# Side-chain changes in a minibinder against a Flavobacteriaceae DUF3575 domain-containing protein

Target, a DUF3575 domain-containing protein (possibly one domain of it): MKNTFLAFLLSISSIVAIAQDQAEESISIFDRKHEVRLGSIKLLSGFIFEGAYEYIINSNQGIGAYALINLDKSNDWFENYSLTPYYRMYFQTNEDYGAKGFFIEGFGSFFLTDFDLEDAINNSDNEEVFDISIGLALGKKWINTSGFVFEIKIGAGRNLLGNADFDAMIKGDFYIGYRF

Starting binder, 65 residues: QSFAEQFYDFLKENPDARERLRIMVLAAAGPGGDDEEAREILKALVSVMSDDEEKIEEIVDLVFN

Structure prediction before any mutation:
């Protein structure tokens, strides 16, 4: 079985590691437009891998996506897989390199969950359902001139299709990352 | 400078960002949401990061007026 999604996520992690080794010698932080991030709390506490890529449009705007895979279905996390495109606005002055500090994010999330199947009494089958959410998040990003990123985010969304056994969902983690 | 102060200053100086934010909040309110629900969503959102009620009201008014 080929895990193309897993290979993509591993490739993102490898790119972050290599770029961190080369950052100060390559491109000024003012000119870097690409950022990858890895969720930390969900990974360490539940084997939930969440990677993100962001394109820095300018000092006040970013666009990107999160990809999440739950590697340990014994945990209580509702998402098995998700893909979450997003748009961000950063509240920065023009005195410093951009796309950091406080931000607001709008997201749309496409996710698979089998949480509903456990509520279907006397059915032993674990059936995945698909739902879509739309929501908002807030956070703060720190980045140094070497390109290392720390970020905290919290957000919530409402589920639109009614397939999940819950009407709302949460997003967020502590993220580590790199801008190149 | 606090979250609410930075947010207000950013929105005051960036009319296009105000319009984008208004659209985002209206989308989050959903098909059945009205302007009052959108205002409450934005107020609740900013309240996660700030307890400055006067600045929060200024932000909401700036976006929706």
């Amino acid at each position: 079985m080929k895990n193309t999604f897993l290979a993509f996520l591993l490739s993102i992690s490898s790119i972050v590691a290599i770029a961190q080794d080369q950052a100060e010698e390559s491109i000024s932080i003012f000119d870097r437009k690409h950022e990858v991030r890895l969720g930390s709390i969900k990974l360490l506490s539940g084997f939930i891998f969440e990677g993100a890529y962001e394109y820095i449009i300018n000092s006040n705007q970013g666009i990107g996506a999160y990809a999440l895979i739950n590697l340990d279905k014994s945990n209580d996390w509702f998402e098995n897989y998700s893909l979450t495109p997003y748009y961000r606005m950063y509240f920065q002055t023009n005195e410093d390199y951009g796309a950091k500090g406080f931000f607001i994010e709008g997201f749309g999330s496409f996710f698979l969950t089998d949480f509903d199947l456990e509520d279907a009494i006397n059915n032993s089958d674990n059936e995945e359902v698909f739902d879509i959410s739309i929501g908002l998040a807030l956070g703060k990003k720190w980045i140094n001139t070497s390109g290392f990123v720390f970020e905290i985010k919290i957000g919530a969304g409402r589920n639109l299709l009614g397939n999940a056994d819950f009407d709302a969902m949460i997003k967020g983690d502590f993220y580590i990352g790199y801008r190149f | 400078q606090s979250f609410a102060e930075q947010f207000y200053d950013f929105l005051k100086e960036n009319p296009d960002a105000r319009e984008r934010l208004r659209i985002m909040v209206l989308a989050a309110a959903g098909p059945g949401g009205d302007d009052e629900e959108a205002r409450e969503i934005l107020k609740a959102l900013v309240s996660v990061m700030s307890d400055d009620e006067e600045k929060i009201e200024e932000i909401v008014d700036l976006v929706f007026n």

The site was a largely hydrophobic face of the target's strands, including Tyr87, Met89, Phe102, Ile104, Leu136 and Leu138, bordered by the loop residue Phe91 and the charged Arg158. Three binder helices lay against it. All structures and binding effects were predicted from modelled interfaces, and none was measured. Each step altered the parent sequence, meaning the best design up to that point.

## 1. Phe10 to Met

Binder Phe10, in helix 1, contacted target Asn60, Met89 and Phe91. Introduced into the parent sequence, Phe10 to Met produced a large predicted loss in binding. The variant could not be placed reliably on the target, suggesting that a flexible chain was a poor substitute for the flat ring.

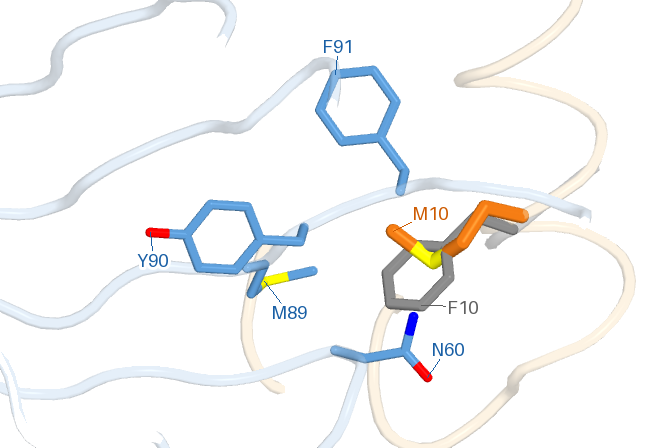
Phe10 to Met near target Asn60, Met89 and Phe91, with the old side chain gray, the new one orange and target residues blue. Each close-up shows one of several predicted models, with close polar atoms joined by dashes; the description keeps to bonds found in a majority of the models.

## 2. Arg20 to Met and Met49 to Phe

Binder Arg20, in helix 2, lay against target Tyr87 and hydrogen-bonded to it. Binder Met49, in helix 3, touched target Phe102 and Leu138. According to the model, the pair of changes likely diminished binding greatly. No dependable binding geometry emerged. Methionine could not reproduce arginine's hydrogen bond, but this step did not separate the two effects.

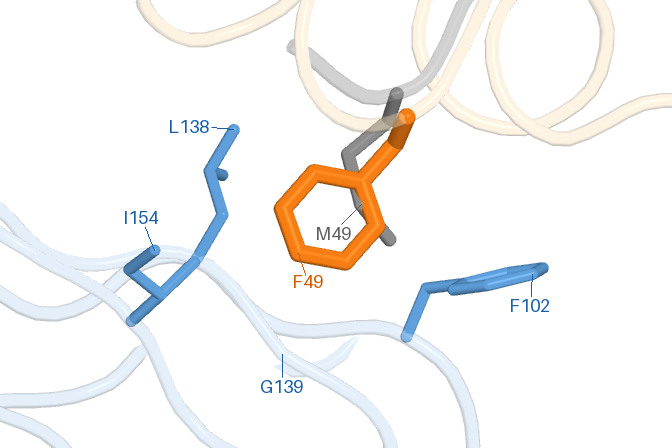
Met49 to Phe near target Phe102 and Leu138.

## 3. Met49 to Phe

Binder Met49, beside target Phe102 and Leu138, was now changed alone. What Met49 to Phe produced was weaker predicted binding. The ring kept both contacts, so its rigid bulk may have fitted less comfortably. The loss was smaller than in step 2, implying that removing Arg20 had added a cost.

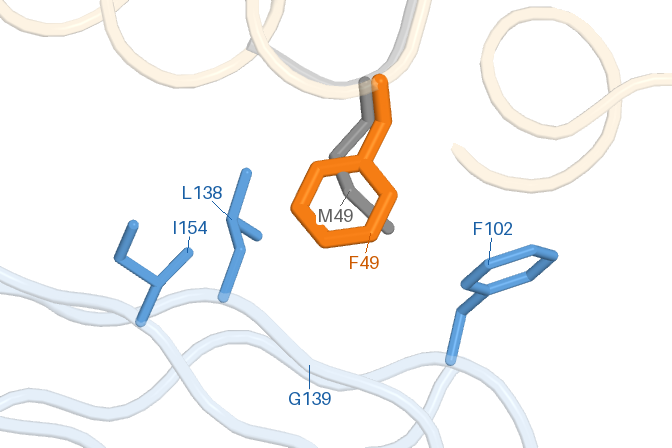
Met49 to Phe beside target Phe102, Leu138 and Ile154.

## 4. Met24 to Ile

Binder Met24, in helix 2, spanned target Tyr87, Met89 and Leu136. The Met24 to Ile variant was predicted to be a much worse binder than the parent sequence. Isoleucine retained target Tyr87 and Leu136 but lost Met89. Being shorter and branched near the backbone, it probably could not follow the surface as methionine did.

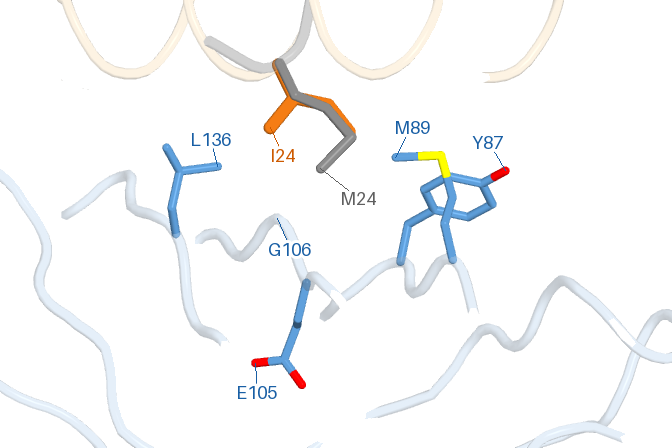
Met24 to Ile near target Tyr87, Met89 and Leu136.

## 5. Gln6 to Trp

Binder Gln6, in helix 1, rested on target Phe102. Changing it to Trp produced a loss in computed binding. Tryptophan additionally reached target Phe91, and several neighbors found new partners. However, binder Phe3, Phe7 and Phe10 lost target Phe91, Ile104 and Asn60, respectively, suggesting that the large ring disturbed the seating of helix 1.

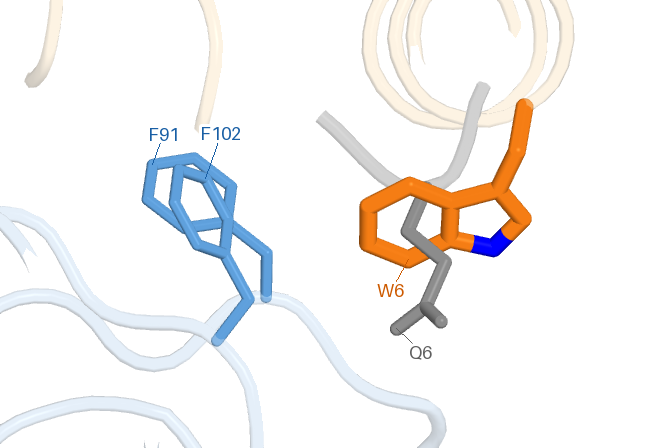
Gln6 to Trp near target Phe91 and Phe102.

## 6. Gly33 to Ala

Binder Gly33, in the loop between helices 2 and 3, had no persistent target contact. From what the model showed, Gly33 to Ala likely enhanced binding, and it was carried forward. Alanine made no lasting contact either, so the interface did not explain the gain. Reduced loop flexibility was one possibility.

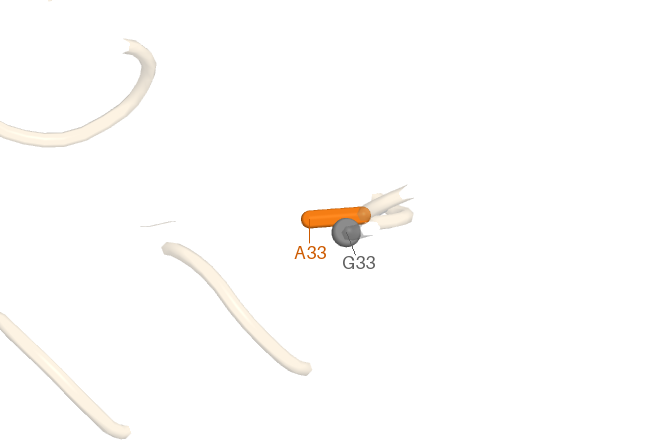
Gly33 to Ala, with no target residue close enough to be drawn.

## 7. Phe7 to Tyr and Gly30 to Ser

Binder Phe7, in helix 1, contacted target Phe91 and Ile104, while the binder's loop residue Gly30 grazed target Arg158. What the two changes produced was far weaker predicted binding. The model found no trustworthy arrangement of the complex. A hydroxyl among nonpolar residues or a less pliable loop could have been responsible, and neither was tested alone.

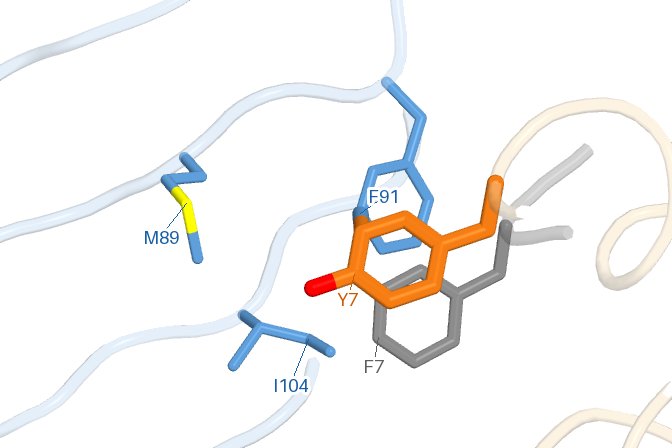
Phe7 to Tyr near target Met89, Phe91 and Ile104.

## 8. Ile41 to Val

Binder Ile41, in helix 3, made only marginal contact with target Leu136. The Ile41 to Val variant was predicted to be about as good a binder as the parent sequence, and was not retained. Valine kept the same faint contact, so the missing methyl group apparently contributed little.

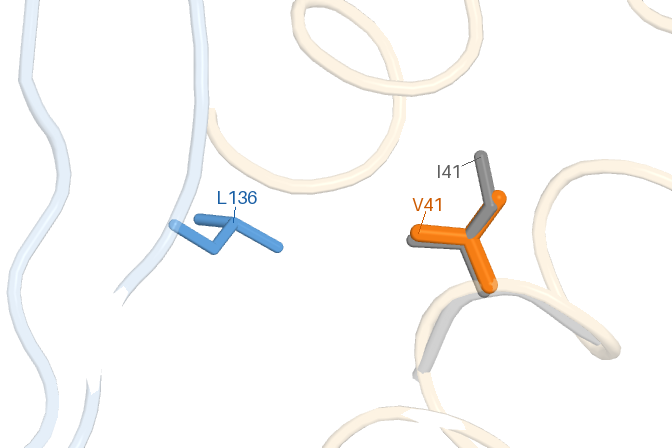
Ile41 to Val near target Leu136.

## 9. Gln6 to Met and Met49 to Phe

Binder Gln6 and Met49 both touched target Phe102, and Met49 also touched Leu138. Introduced together, the changes produced a large predicted loss in binding. Met6 contacted target Thr93 and Phe102, whereas Phe49 kept only Leu138. The loss exceeded that from Phe49 alone in an earlier parent, so the two new side chains may have been incompatible around target Phe102.

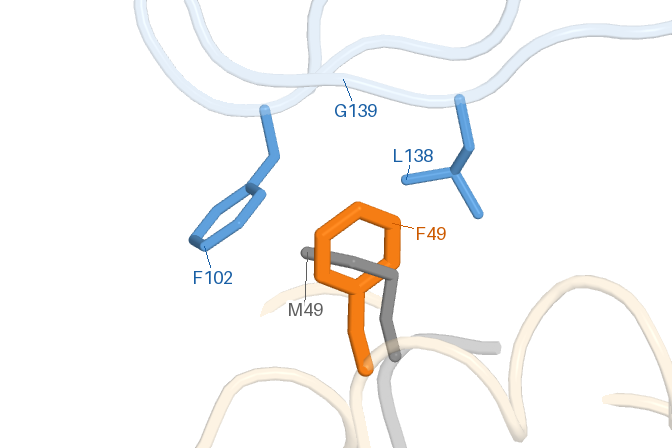
Met49 to Phe near target Phe102, Leu138 and Gly139.

## 10. Phe3 to Leu and Gly30 to Tyr

Binder Phe3, in helix 1, contacted target Phe91, Phe102 and Leu138, and binder Gly30 skimmed target Arg158. According to the model, these changes likely diminished binding. Leu3 exchanged target Leu138 for Gln92, and Tyr30 lay against target Arg158. Although other contacts formed, binder Gln6 and Met49 left target Phe102, and binder Ala28 lost its backbone hydrogen bond to Arg158. Tyrosine may have displaced that bond, but neither change was isolated.

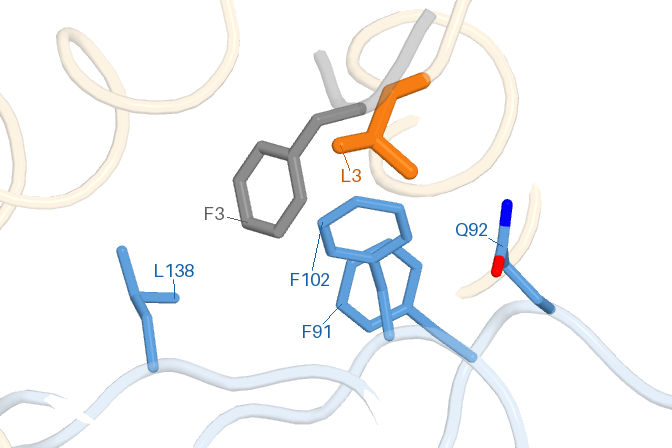
Phe3 to Leu near target Phe91, Gln92, Phe102 and Leu138.

## 11. Phe10 to Leu

Binder Phe10 still occupied its place by target Asn60, Met89 and Phe91. What Phe10 to Leu produced was much weaker computed binding. As with methionine, the binder's position became uncertain. Both replacements were hydrophobic, so this spot probably needed the size or shape of an aromatic ring.

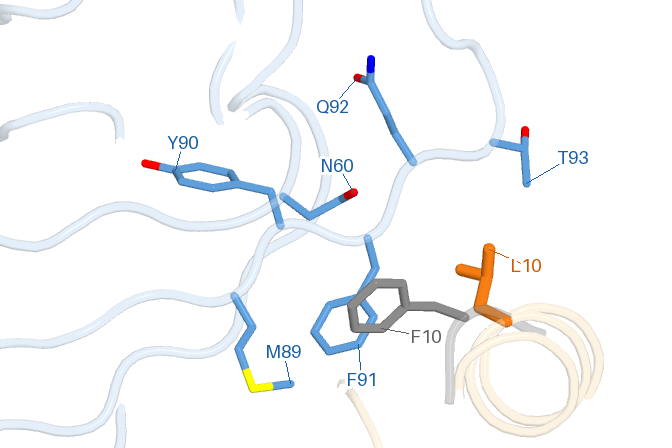
Phe10 to Leu near target Asn60, Met89, Phe91 and Thr93.

## 12. Met49 to Ala

Binder Met49 lay against target Phe102 and Leu138. The Met49 to Ala variant was predicted to be a better binder and became the parent sequence. Alanine touched only target Leu138, while binder Phe3 gained target Ile104. Together with the loss from phenylalanine, this suggested a crowded position where a small residue let helix 1 settle closer.

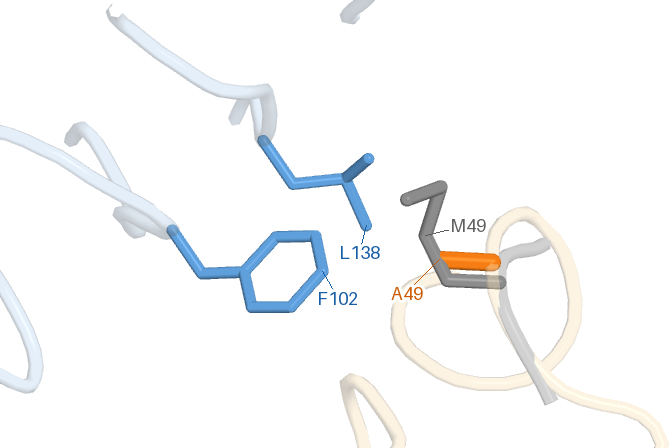
Met49 to Ala near target Phe102 and Leu138.

## 13. Phe7 to Leu and Ile41 to Val

Binder Phe7 contacted target Phe91 and Ile104, and binder Ile41 brushed target Leu136. Introduced into the parent sequence, the pair produced a predicted gain in binding, and both were kept. Each new residue preserved its predecessor's contacts. In binder helix 2, Ala17 gained target Met89, Leu21 gained Ile104 and Arg20 hydrogen-bonded to Gln61, although Met24 lost Met89. Since Val41 alone had been neutral in an earlier parent, Leu7 was the likelier cause, perhaps by making room for helix 2.

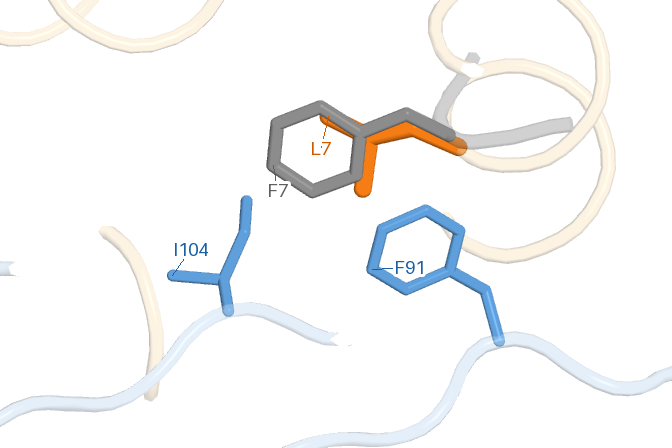
Phe7 to Leu near target Phe91 and Ile104.

## 14. Leu7 to Ile

Binder Leu7 touched target Phe91 and Ile104. From what the model showed, Leu7 to Ile likely diminished binding. Isoleucine kept only target Phe91, while binder Phe3 lost target Phe91 and Ile104, and binder Phe10 lost Met89. Because the two residues are isomers, branching next to the backbone probably upset the fit of helix 1.

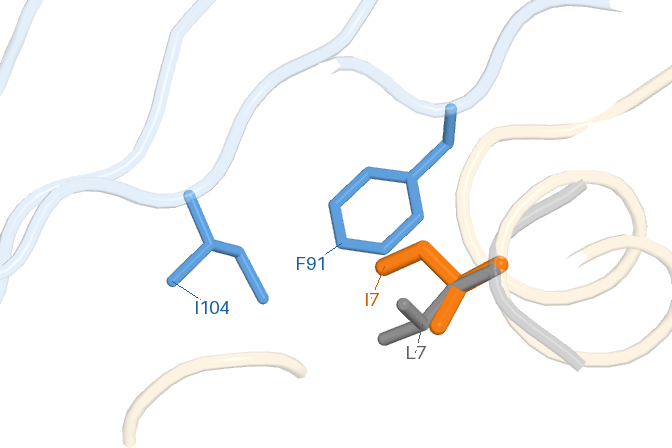
Leu7 to Ile near target Phe91 and Ile104.

## 15. Ala17 to Met and Val48 to Ile

Binder Ala17, in helix 2, touched target Met89, and binder Val48, in helix 3, touched target Leu138. What the two changes produced was essentially unaltered predicted binding, and neither was kept. Both contacts persisted, and Met17 also reached target Gln61. Target Met89 gained binder Arg20 but lost Phe10, so the added bulk seemed mainly to redistribute contacts.

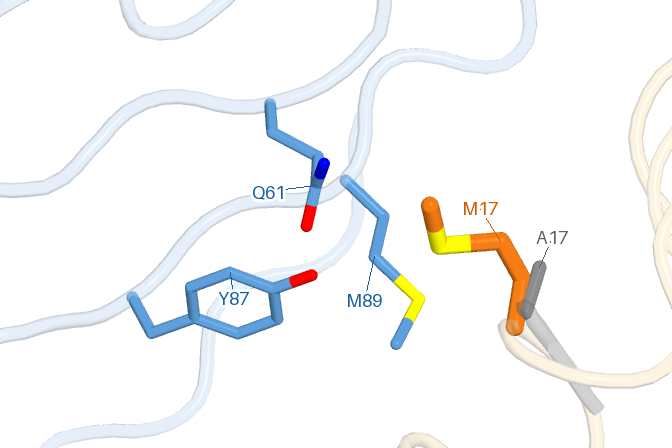
Ala17 to Met near target Gln61, Tyr87 and Met89.

## 16. Phe3 to Val

Binder Phe3 contacted target Phe91, Phe102, Ile104 and Leu138. The Phe3 to Val variant was predicted to bind about as well as the parent sequence, and was not adopted. Valine kept only target Phe91 and Phe102. Target Met89 traded binder Phe10 and Ala17 for Met24, and the hydrogen bond from binder Arg20 to target Gln61 disappeared. The contacts did not explain why these losses were tolerated.

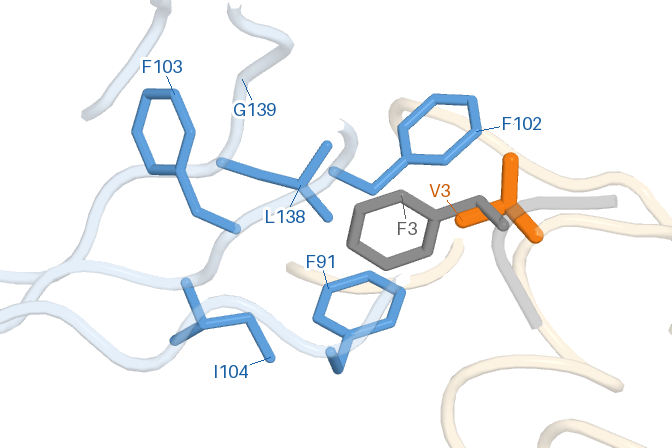
Phe3 to Val near target Phe91, Phe102, Ile104 and Leu138.

## Final design and the target's preferences

The best design, from step 13, combined Phe7 to Leu, Gly33 to Ala, Ile41 to Val and Met49 to Ala. It had a confidently modelled interface and was predicted to bind far better than the starting binder.

Final sequence: QSFAEQLYDFLKENPDARERLRIMVLAAAGPGADDEEAREVLKALVSVASDDEEKIEEIVDLVFN

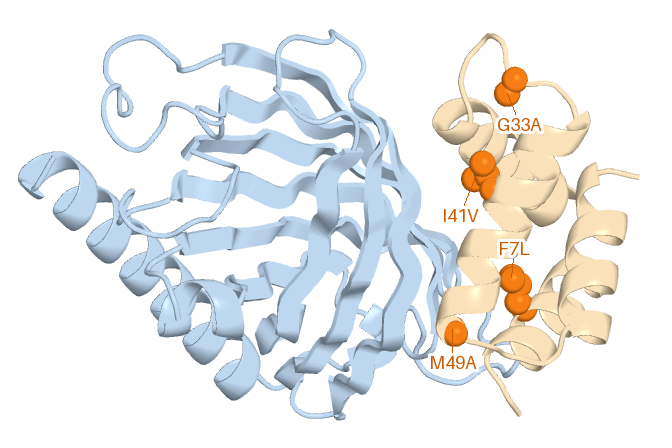
The final complex, with the target pale blue, the binder pale orange and side chains that differ from the start as orange spheres.

The predictions favored a closely fitted hydrophobic surface, with aromatic Phe10 against target Met89 and Phe91, Leu7 against Phe91 and Ile104, and long, unbranched Met24 across Tyr87, Ile104 and Leu136. Small Ala49 suited target Leu138, and Ala33 was preferred in the binder's loop. Binder Leu21 and Leu45, never varied, added hydrophobic contacts. Polar anchoring came from binder Arg20, hydrogen-bonded to target Gln61 and Tyr87, and from the backbone of binder Ala27 and Ala28, bonded to target Arg158. Binder positions 3 and 41 tolerated valine.

The predictions disfavored aliphatic residues at binder position 10, isoleucine at 7 or 24, and bulky rings at 6 or 49. Replacing Arg20 or Gly30, or placing tyrosine at 7, also looked unfavorable, though only in paired changes. Overall, side-chain shape appeared to matter more than added bulk.